# Tuning a minibinder against an Empedobacter DUF4829 protein

The target was a DUF4829 domain-containing protein from Empedobacter. Its binding site was a mostly helical surface, with aromatic and aliphatic side chains lying among charged and polar ones.

Target sequence: MMNLLKYIVLIFISSISFAQVKVLEDYISVENNSSEVSNKIISNEDFLRVLIDEYYKLIFEEDLIDNELINYQIVKNEFDFNNINLRKNINHKFSFKSKKNNKYRYSNPLISKNKNYAIIYELDNPNGLSGGGDLILLKLENNKWKKIRILYSWMA

Starting minibinder, 81 residues: MYTKEELKILKKFVKELKAIVAKYGDDPAYKKLLVEEMTELAKSYGVFTQQDFDNINKLAKTFTNEETDKLFAFVLAQKLA

In silico complex, binder last:
């Protein structure tokens, strides 16, 4: 007999999943061609490494420009990375319908405590000779997730 | 924004963490000892919970020794915010 706790956990997990899917759907509909998005996720571990590395640089490197200081304050104030609860299989259930031209790959979104901000990691051309990655900060505005900043960007 | 005093605490902790990395190097065979020593150091700062250490231990299993020092530093930085 399933106990009530199992049902409460399942309901909570489902609610988080819908929010994370909406972040990616809203972002991709504006920024990319969905036919070029891989159904292969960036692992939560790789995402966390980039987040930790970027946050560490923001804290300890002295040559921050004004825009980077603003990014730092938003990340510092809105996100709690100590209690990371990125579910492993969210992107496996979020189905982009095309597998052609698997150019873009995404992490599970990390959604802020107040649910008004999100961070995703985007890889461009990860299997090619040239490529790049972006840590992208989004804000929920008028029931749509909108990119407001690139926190970190690299190119090979 | 971190205060001047908070940055001083964080920089001191990072220096101590890097000394532990230097002691054990990047050898995975020493990962357990490195994490134990970093954990004892972190306990001396008084703000880490057991849940923090459980989360750190899960991530540290697949992180390098130098990624592990950044992880400890990151957790302290979040506690001071």
């Amino acid at each position: 007999m399933m106990n009530l706790l199992k049902y409460i956990v399942l309901i909570f997990i489902s609610s988080i999943s819908f929010a994370q899917v909406k972040v990616l759907e809203d972002y991709i509909s504006v920024e990319n061609n969905s036919s070029e998005v891989s159904n292969k996720i960036i692992s939560n571990e790789d995402f966390l490494r980039v987040l930790i590395d970027e946050y560490y640089k923001l804290i300890f490197e002295e040559d921050l420009i004004d825009n980077e200081l603003i990014n730092y304050q938003i990340v510092k104030n809105e996100f709690d990375f100590n209690n990371i609860n990125l579910r492993k299989n969210i992107n496996h259930k979020f189905s982009f319908k095309s597998k052609k031209n698997n150019k873009y790959r995404y992490s599970n979104p990390l959604i802020s405590k107040n649910k008004n901000y999100a961070i995703i990691y985007e890889l461009d051309n990860p299997n090619g000779l040239s490529g790049g990655g972006d840590l992208i900060l989004l804000k929920l505005e008028n029931n749509k997730w909108k990119k407001i900043r690139i926190l970190y960007s690299w190119m090979a | 924004m971190y205060t001047k005093e908070e940055l001083k605490i964080l920089k001191k902790f990072v220096k101590e963490l890097k000394a532990i990395v230097a002691k054990y190097g990047d050898d995975p065979a020493y990962k357990k000892l490195l994490v134990e020593e970093m954990t004892e150091l972190a306990k001396s700062y008084g703000v880490f919970t057991q849940q923090d250490f459980d989360n750190i231990n899960k991530l540290a299993k697949t992180f390098t020794n130098e990624e592990t020092d950044k992880l400890f530093a990151f957790v302290l930085a979040q506690k001071l915010a």

Each trial made one or two swaps in the binder and was compared with the running best. All structures and effects on binding described here were computed predictions, and none was measured.

## Trial 1: A77L

A77L, in binder helix 4, left predicted binding about the same. The alanine had only grazed target Y55 and I59, whereas leucine rested against target I59 and Y72. Meanwhile, binder M1 and Q78 lost their hydrogen bonds to target K76 and Y55, which may have cancelled the gain. The swap was not kept.

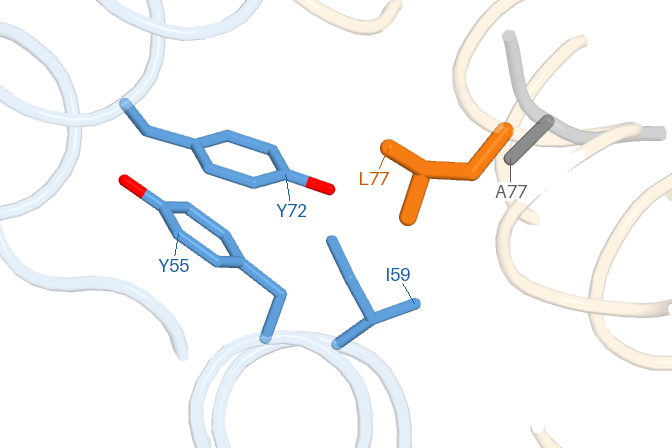
A77L beside target Y55, I59 and Y72, with the old side chain in gray, the new one in orange and target residues in blue. In every panel, a dashed line is a polar contact in that particular model; the text goes by what most predictions agree on, which may be fewer bonds.

## Trial 2: L59F

With L59F in helix 3, the design was predicted to bind more tightly. Leucine had reached only target L48, while phenylalanine also met E45 and F81. Nearby, binder N55 gained contact with target F81 and a hydrogen bond to N82. The broad aromatic ring probably filled this largely hydrophobic patch better. This became the running best.

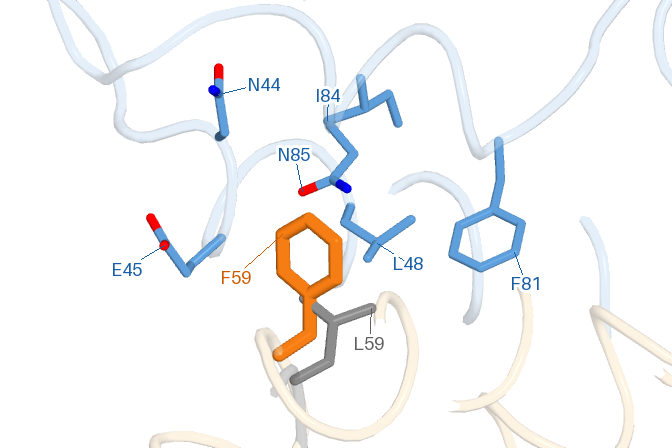
L59F among target E45, L48, F81 and I84.

## Trial 3: K58E and F59L

Pairing K58E with F59L in helix 3 gave what was expected to be a weaker binder. Glutamate lost the lysine's contact with target N85, and leucine kept target L48 but gave up E45 and F81. Undoing the phenylalanine could account for the decline, though the charge reversal may have contributed. Neither swap was kept.

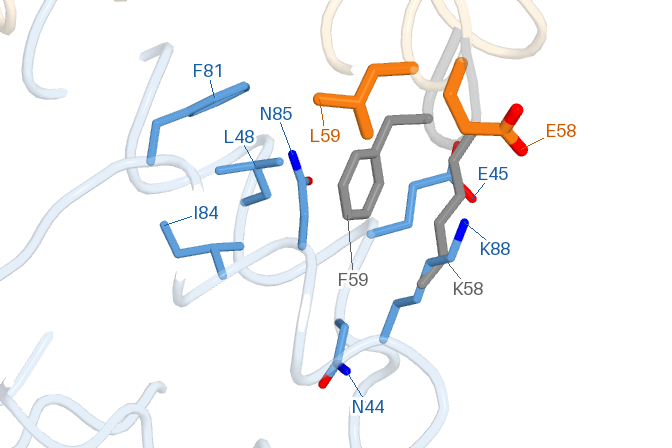
F59L and K58E near target E45, L48, F81 and N85.

## Trial 4: T62S

T62S, at the end of helix 3, was predicted to make binding much weaker. Threonine had hydrogen-bonded to target R49 through its backbone, and the variant could not be placed reliably on the target. Serine has the same backbone and lacks only a methyl group, so that contact did not explain the result. Threonine stayed.

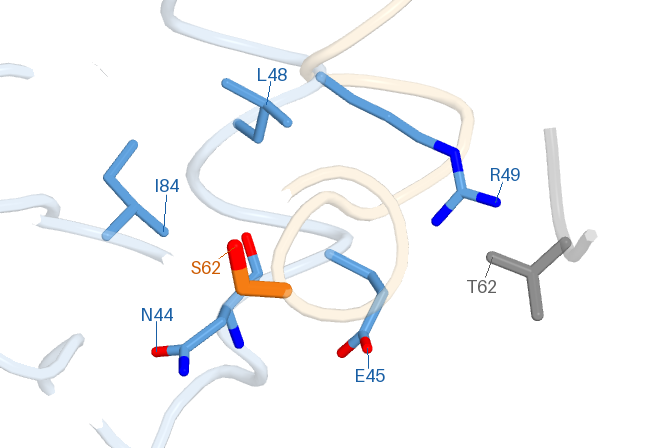
T62S laid onto the earlier design's pose, near target E45, L48 and R49.

## Trial 5: A77G

The A77G variant was expected to be a far weaker binder. In the running best, this helix 4 alanine lay against target Y55; with glycine, no dependable binding arrangement emerged. Glycine removes the methyl group and tends to loosen helices, and either effect could explain why it fared worse than leucine had. It was discarded.

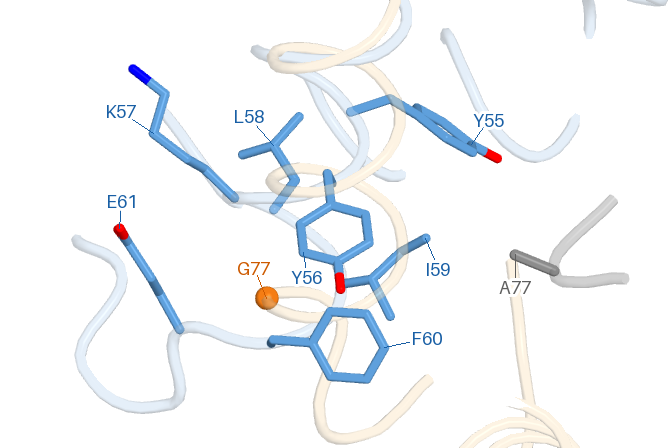
A77G overlaid on the earlier design's pose, with target Y55, Y56, I59 and F60.

## Trial 6: Q51E and T62S

Q51E and T62S, both in helix 3, produced a design predicted to bind much more weakly. Binder Q51 had brushed target N82 and binder T62 had bonded to target R49, but the variant's position was too uncertain to assign new contacts. T62S alone had already caused a large drop, so little could be learned about the glutamate. The pair was dropped.

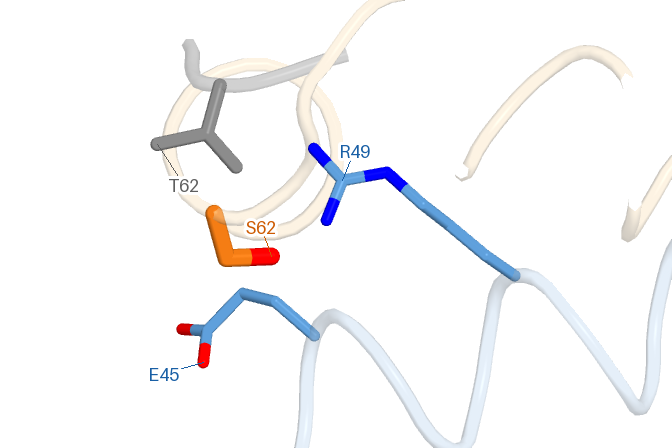
T62S laid onto the earlier design's pose, beside target E45 and R49.

## Trial 7: L10N

After L10N in helix 1, the design was expected to be a weaker binder. Both side chains touched target F60, so the contact survived while its chemistry changed. A polar amide is probably a poorer partner than leucine for that aromatic ring, and asparagine is also less suited to a helix. Leucine was retained.

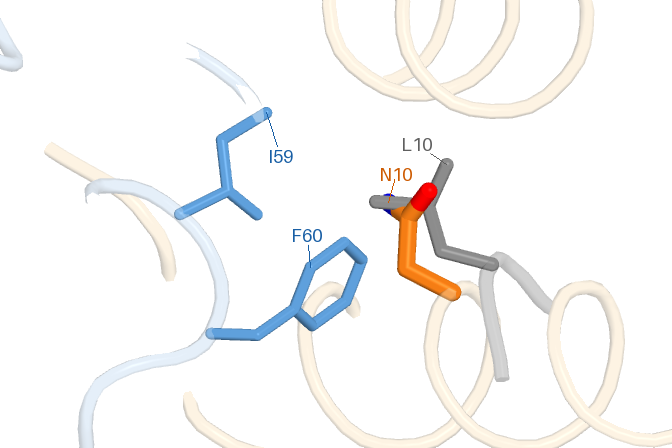
L10N next to target I59 and F60.

## Trial 8: A81D

A81D, at the binder's C-terminus, sharply weakened predicted binding. Alanine had sat against target K76, and the aspartate variant found no convincing placement. An acid beside a lysine might look attractive, so the old contact offered no clear explanation. Perhaps extra charge was costly at a spot partly shielded from water. The running best stood.

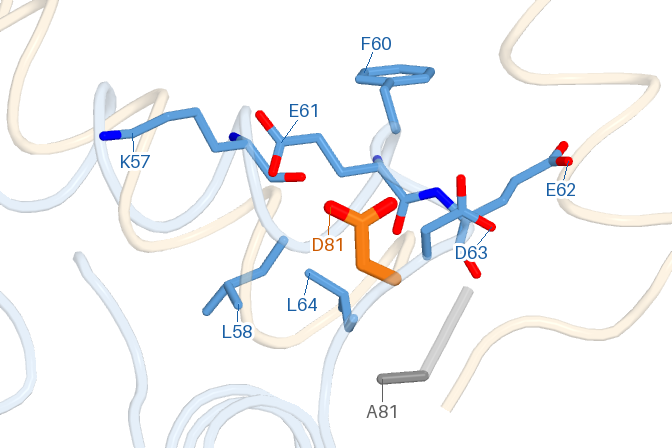
A81D overlaid on the earlier design's pose, with target K57, F60, E61, E62 and D63.

## Trial 9: K58E and A77G

The design carrying K58E in helix 3 and A77G in helix 4 was predicted to bind far more weakly. The original residues had met target N85 and Y55, respectively, and the new complex was too uncertain to interpret. Glycine alone had been enough for a large loss, leaving the role of K58E unresolved. Neither was carried forward.

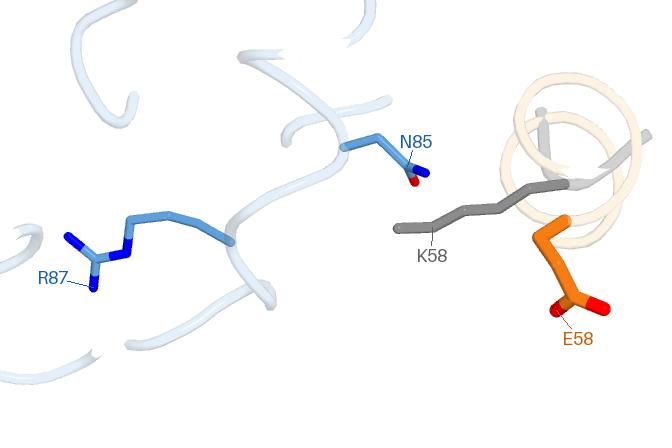
K58E laid onto the earlier design's pose, near target N85 and R87.

## Trial 10: A73D

A much weaker binder was expected from A73D in helix 4. Alanine had nestled against target Y56, while the variant had no trustworthy position on the target. Aspartate would bring a charge up to that ring, not far from acidic target D53, which plausibly disrupted a snug nonpolar fit. Alanine remained.

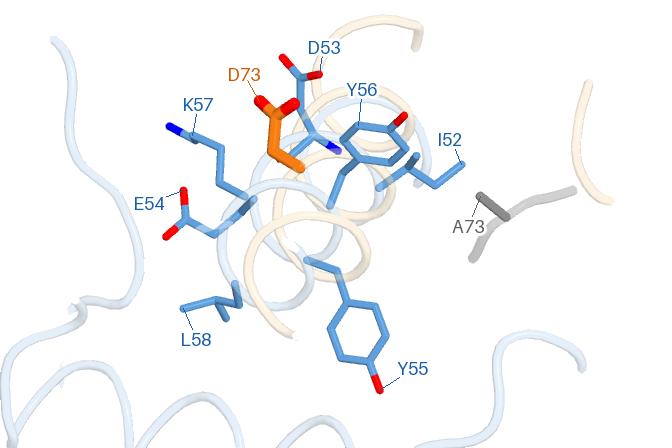
A73D overlaid on the earlier design's pose, with target I52, D53, Y55 and Y56.

## Trial 11: A81M

With A81M at the C-terminus, the design was predicted to bind more weakly. Methionine still touched target K76, but helix 3 contacts shifted. Binder F59 traded target F81 for L86, and binder N55 lost its contact with target F81 and a hydrogen bond to N82. The longer side chain may have nudged the whole binder, and it was not kept.

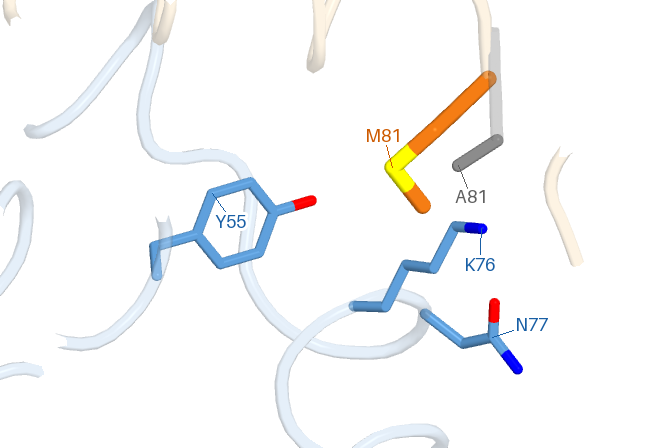
A81M beside target Y55, K76 and N77.

## Trial 12: Y2D and D69K

Y2D near the N-terminus and D69K in helix 4 together gave what was expected to be a stronger binder. Aspartate gave up the tyrosine's contacts with target I59 and K76. At binder position 69, which had lacked a steady partner, lysine lay against target Y56 and hydrogen-bonded to it, a pairing that suits its long carbon chain and polar tip.

Binder T3 also reached target Y72, and binder E6 formed a salt bridge with target K76, although binder L10 and F74 lost touch with target F60 and F81, respectively. Neither swap was tested alone, so the credit belonged to the pair. Both entered the running best.

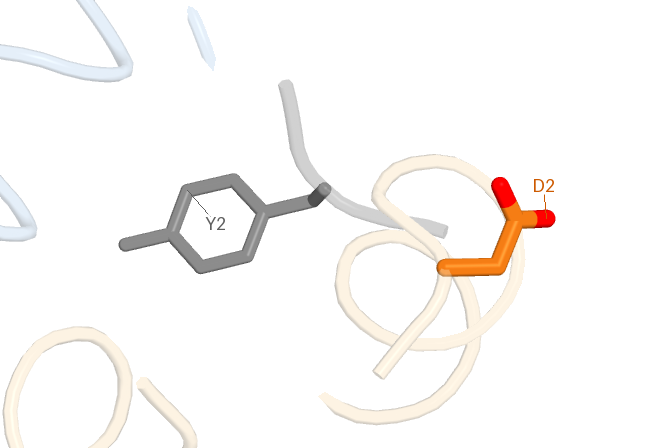
Y2D with the old binder laid onto the new pose and no target residue close enough to draw.

## Trial 13: Q51E

On its own, Q51E in helix 3 was predicted to tighten binding. Glutamate touched target N82 just as the similarly shaped glutamine had, and binder F74 regained target F81. That recovered aromatic contact may have helped, though the local contacts did not show why the charge mattered. The swap joined the running best, suggesting that T62S had driven the loss in trial 6, albeit in a different background.

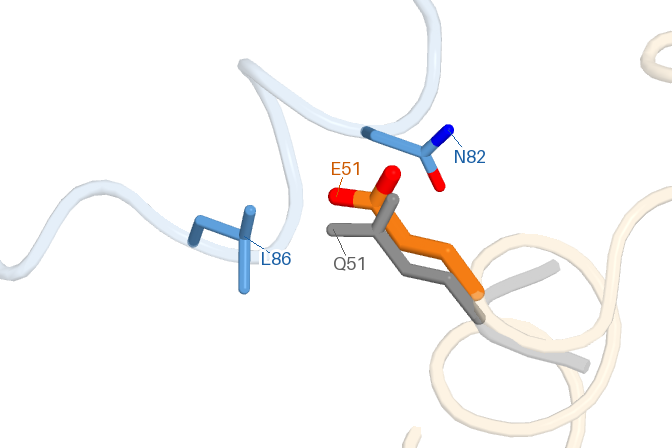
Q51E near target N82 and L86.

## Trial 14: D2Y and T62S

Combining D2Y with T62S yielded a design predicted to bind more weakly. Where aspartate had no steady partner, tyrosine met target Y55, I59 and K76 and hydrogen-bonded to Y55. However, binder T3 lost target L69 and its hydrogen bond to Q73, and binder E6 lost its packing against target K76. Serine preserved the backbone bond to target R49 this time. The tyrosine seemed to compete with neighboring contacts, but the loss could not be pinned on it. Both swaps were set aside.

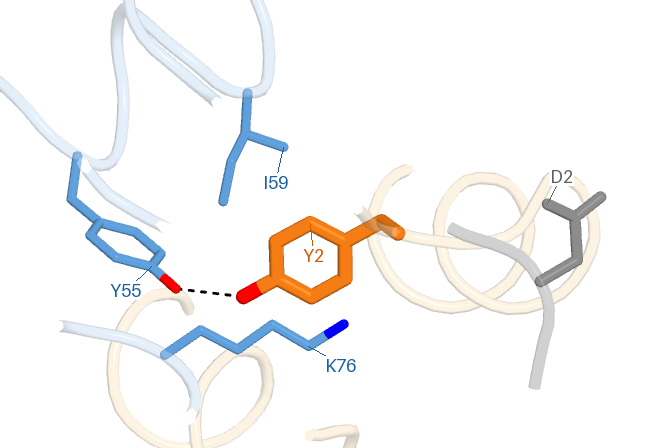
D2Y with the old binder laid onto the new pose, beside target Y55, I59 and K76.

## Trial 15: A77G

Repeated on the updated running best, A77G was again expected to give a far weaker binder. Alanine now only skimmed target Y72 and K76, yet the glycine variant could not be positioned with any certainty. So large a loss from such light contact pointed toward a role in stabilizing helix 4. Alanine was kept.

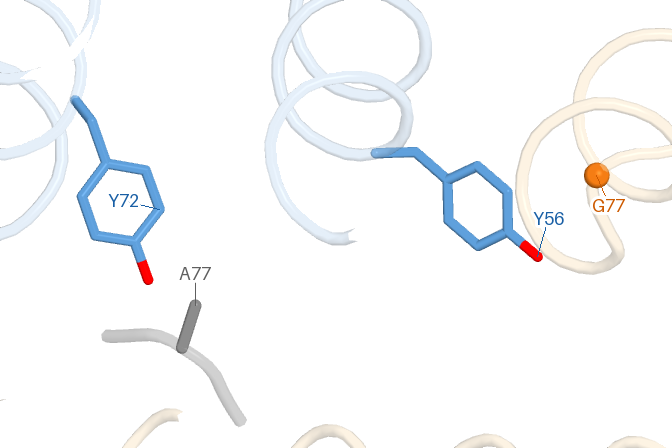
A77G laid onto the earlier design's pose, with target Y56 and Y72.

## Trial 16: L7M and T62S

Predicted binding fell steeply with L7M in helix 1 and T62S in helix 3. Leucine had leaned on target Y72 and threonine had bonded to target R49, but no reliable complex emerged for the variant. Methionine is also hydrophobic, though more flexible, and its effect could not be separated from that of serine. Neither swap was adopted.

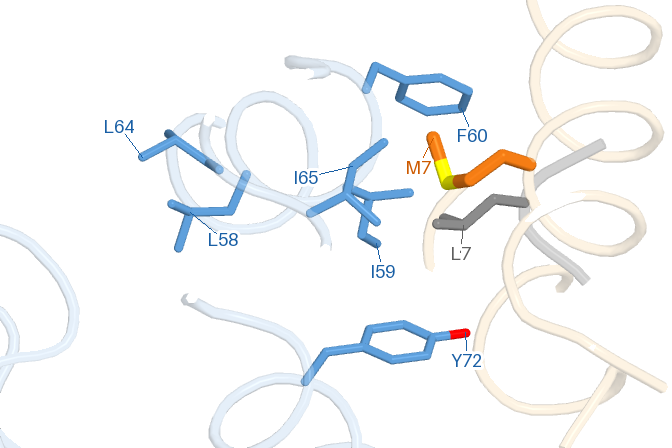
L7M with target I59, F60, L64 and Y72.

## Trial 17: T62S

With T62S alone, the design was once more predicted to bind much more weakly. Its placement was too uncertain to tell whether the backbone bond to target R49 survived. Threonine's methyl group may help shape the end of helix 3, although trial 14 showed that serine could be accommodated in one setting. That variant differed from this one only in having binder Y2, so the tyrosine was not simply harmful. The running best was unchanged.

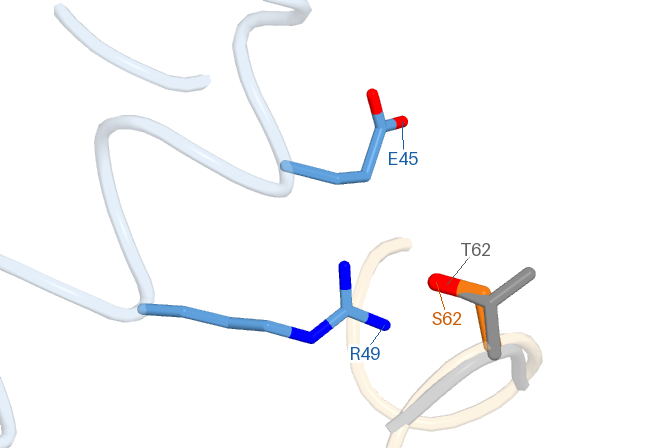
T62S overlaid on the earlier design's pose, beside target E45 and R49.

## The final design: Y2D, Q51E, L59F and D69K

The overall best came from trial 13 and carried Y2D, Q51E, L59F and D69K. It was predicted to bind far more tightly than the starting design, with a confidently modelled interface.

Final sequence: MDTKEELKILKKFVKELKAIVAKYGDDPAYKKLLVEEMTELAKSYGVFTQEDFDNINKFAKTFTNEETKKLFAFVLAQKLA

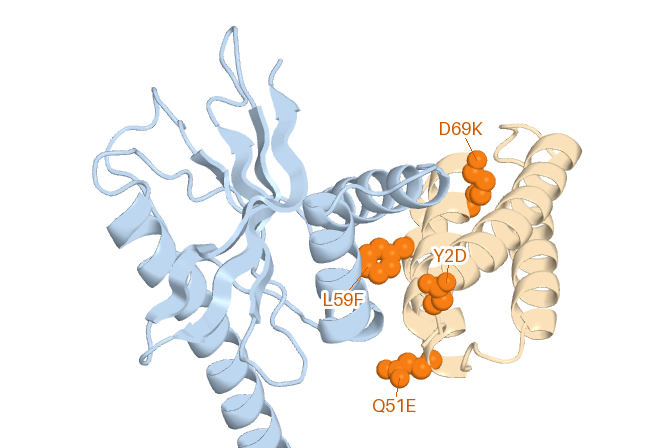
The whole final complex, with the target in pale blue, the binder in pale orange and side chains that differ from the start as orange spheres.

## What this target wants from a binder

The predictions favored an aromatic, hydrophobic center. In the final model, binder F59 lay against target L48, F81 and I84, binder F63 against target L48 and I52, and binder F74 against target L51, I52, Y55, V75 and F81. Of these binder positions, only 59 was varied, and phenylalanine outperformed leucine. Binder L7, L10 and V14 extended the nonpolar surface over target Y72, I59, Y56 and F60, while the small binder A73 fitted against target Y56.

Around that center, the favored design offered complementary polar groups. Binder E6, E67 and K70 formed salt bridges with target K76, R49 and D53, respectively, and binder D52 and N55 hydrogen-bonded to target N82. The predictions also preferred glutamate at binder position 51, and lysine at 69 together with aspartate at 2.

The binder swaps they disfavored were often small: serine at 62, glycine at 77, aspartate at 73, asparagine at 10, and either aspartate or methionine at 81. Overall, they favored filling the hydrophobic patch around target L48 and F81 while preserving the binder's T62 and the compact alanines along helix 4 and at its tail.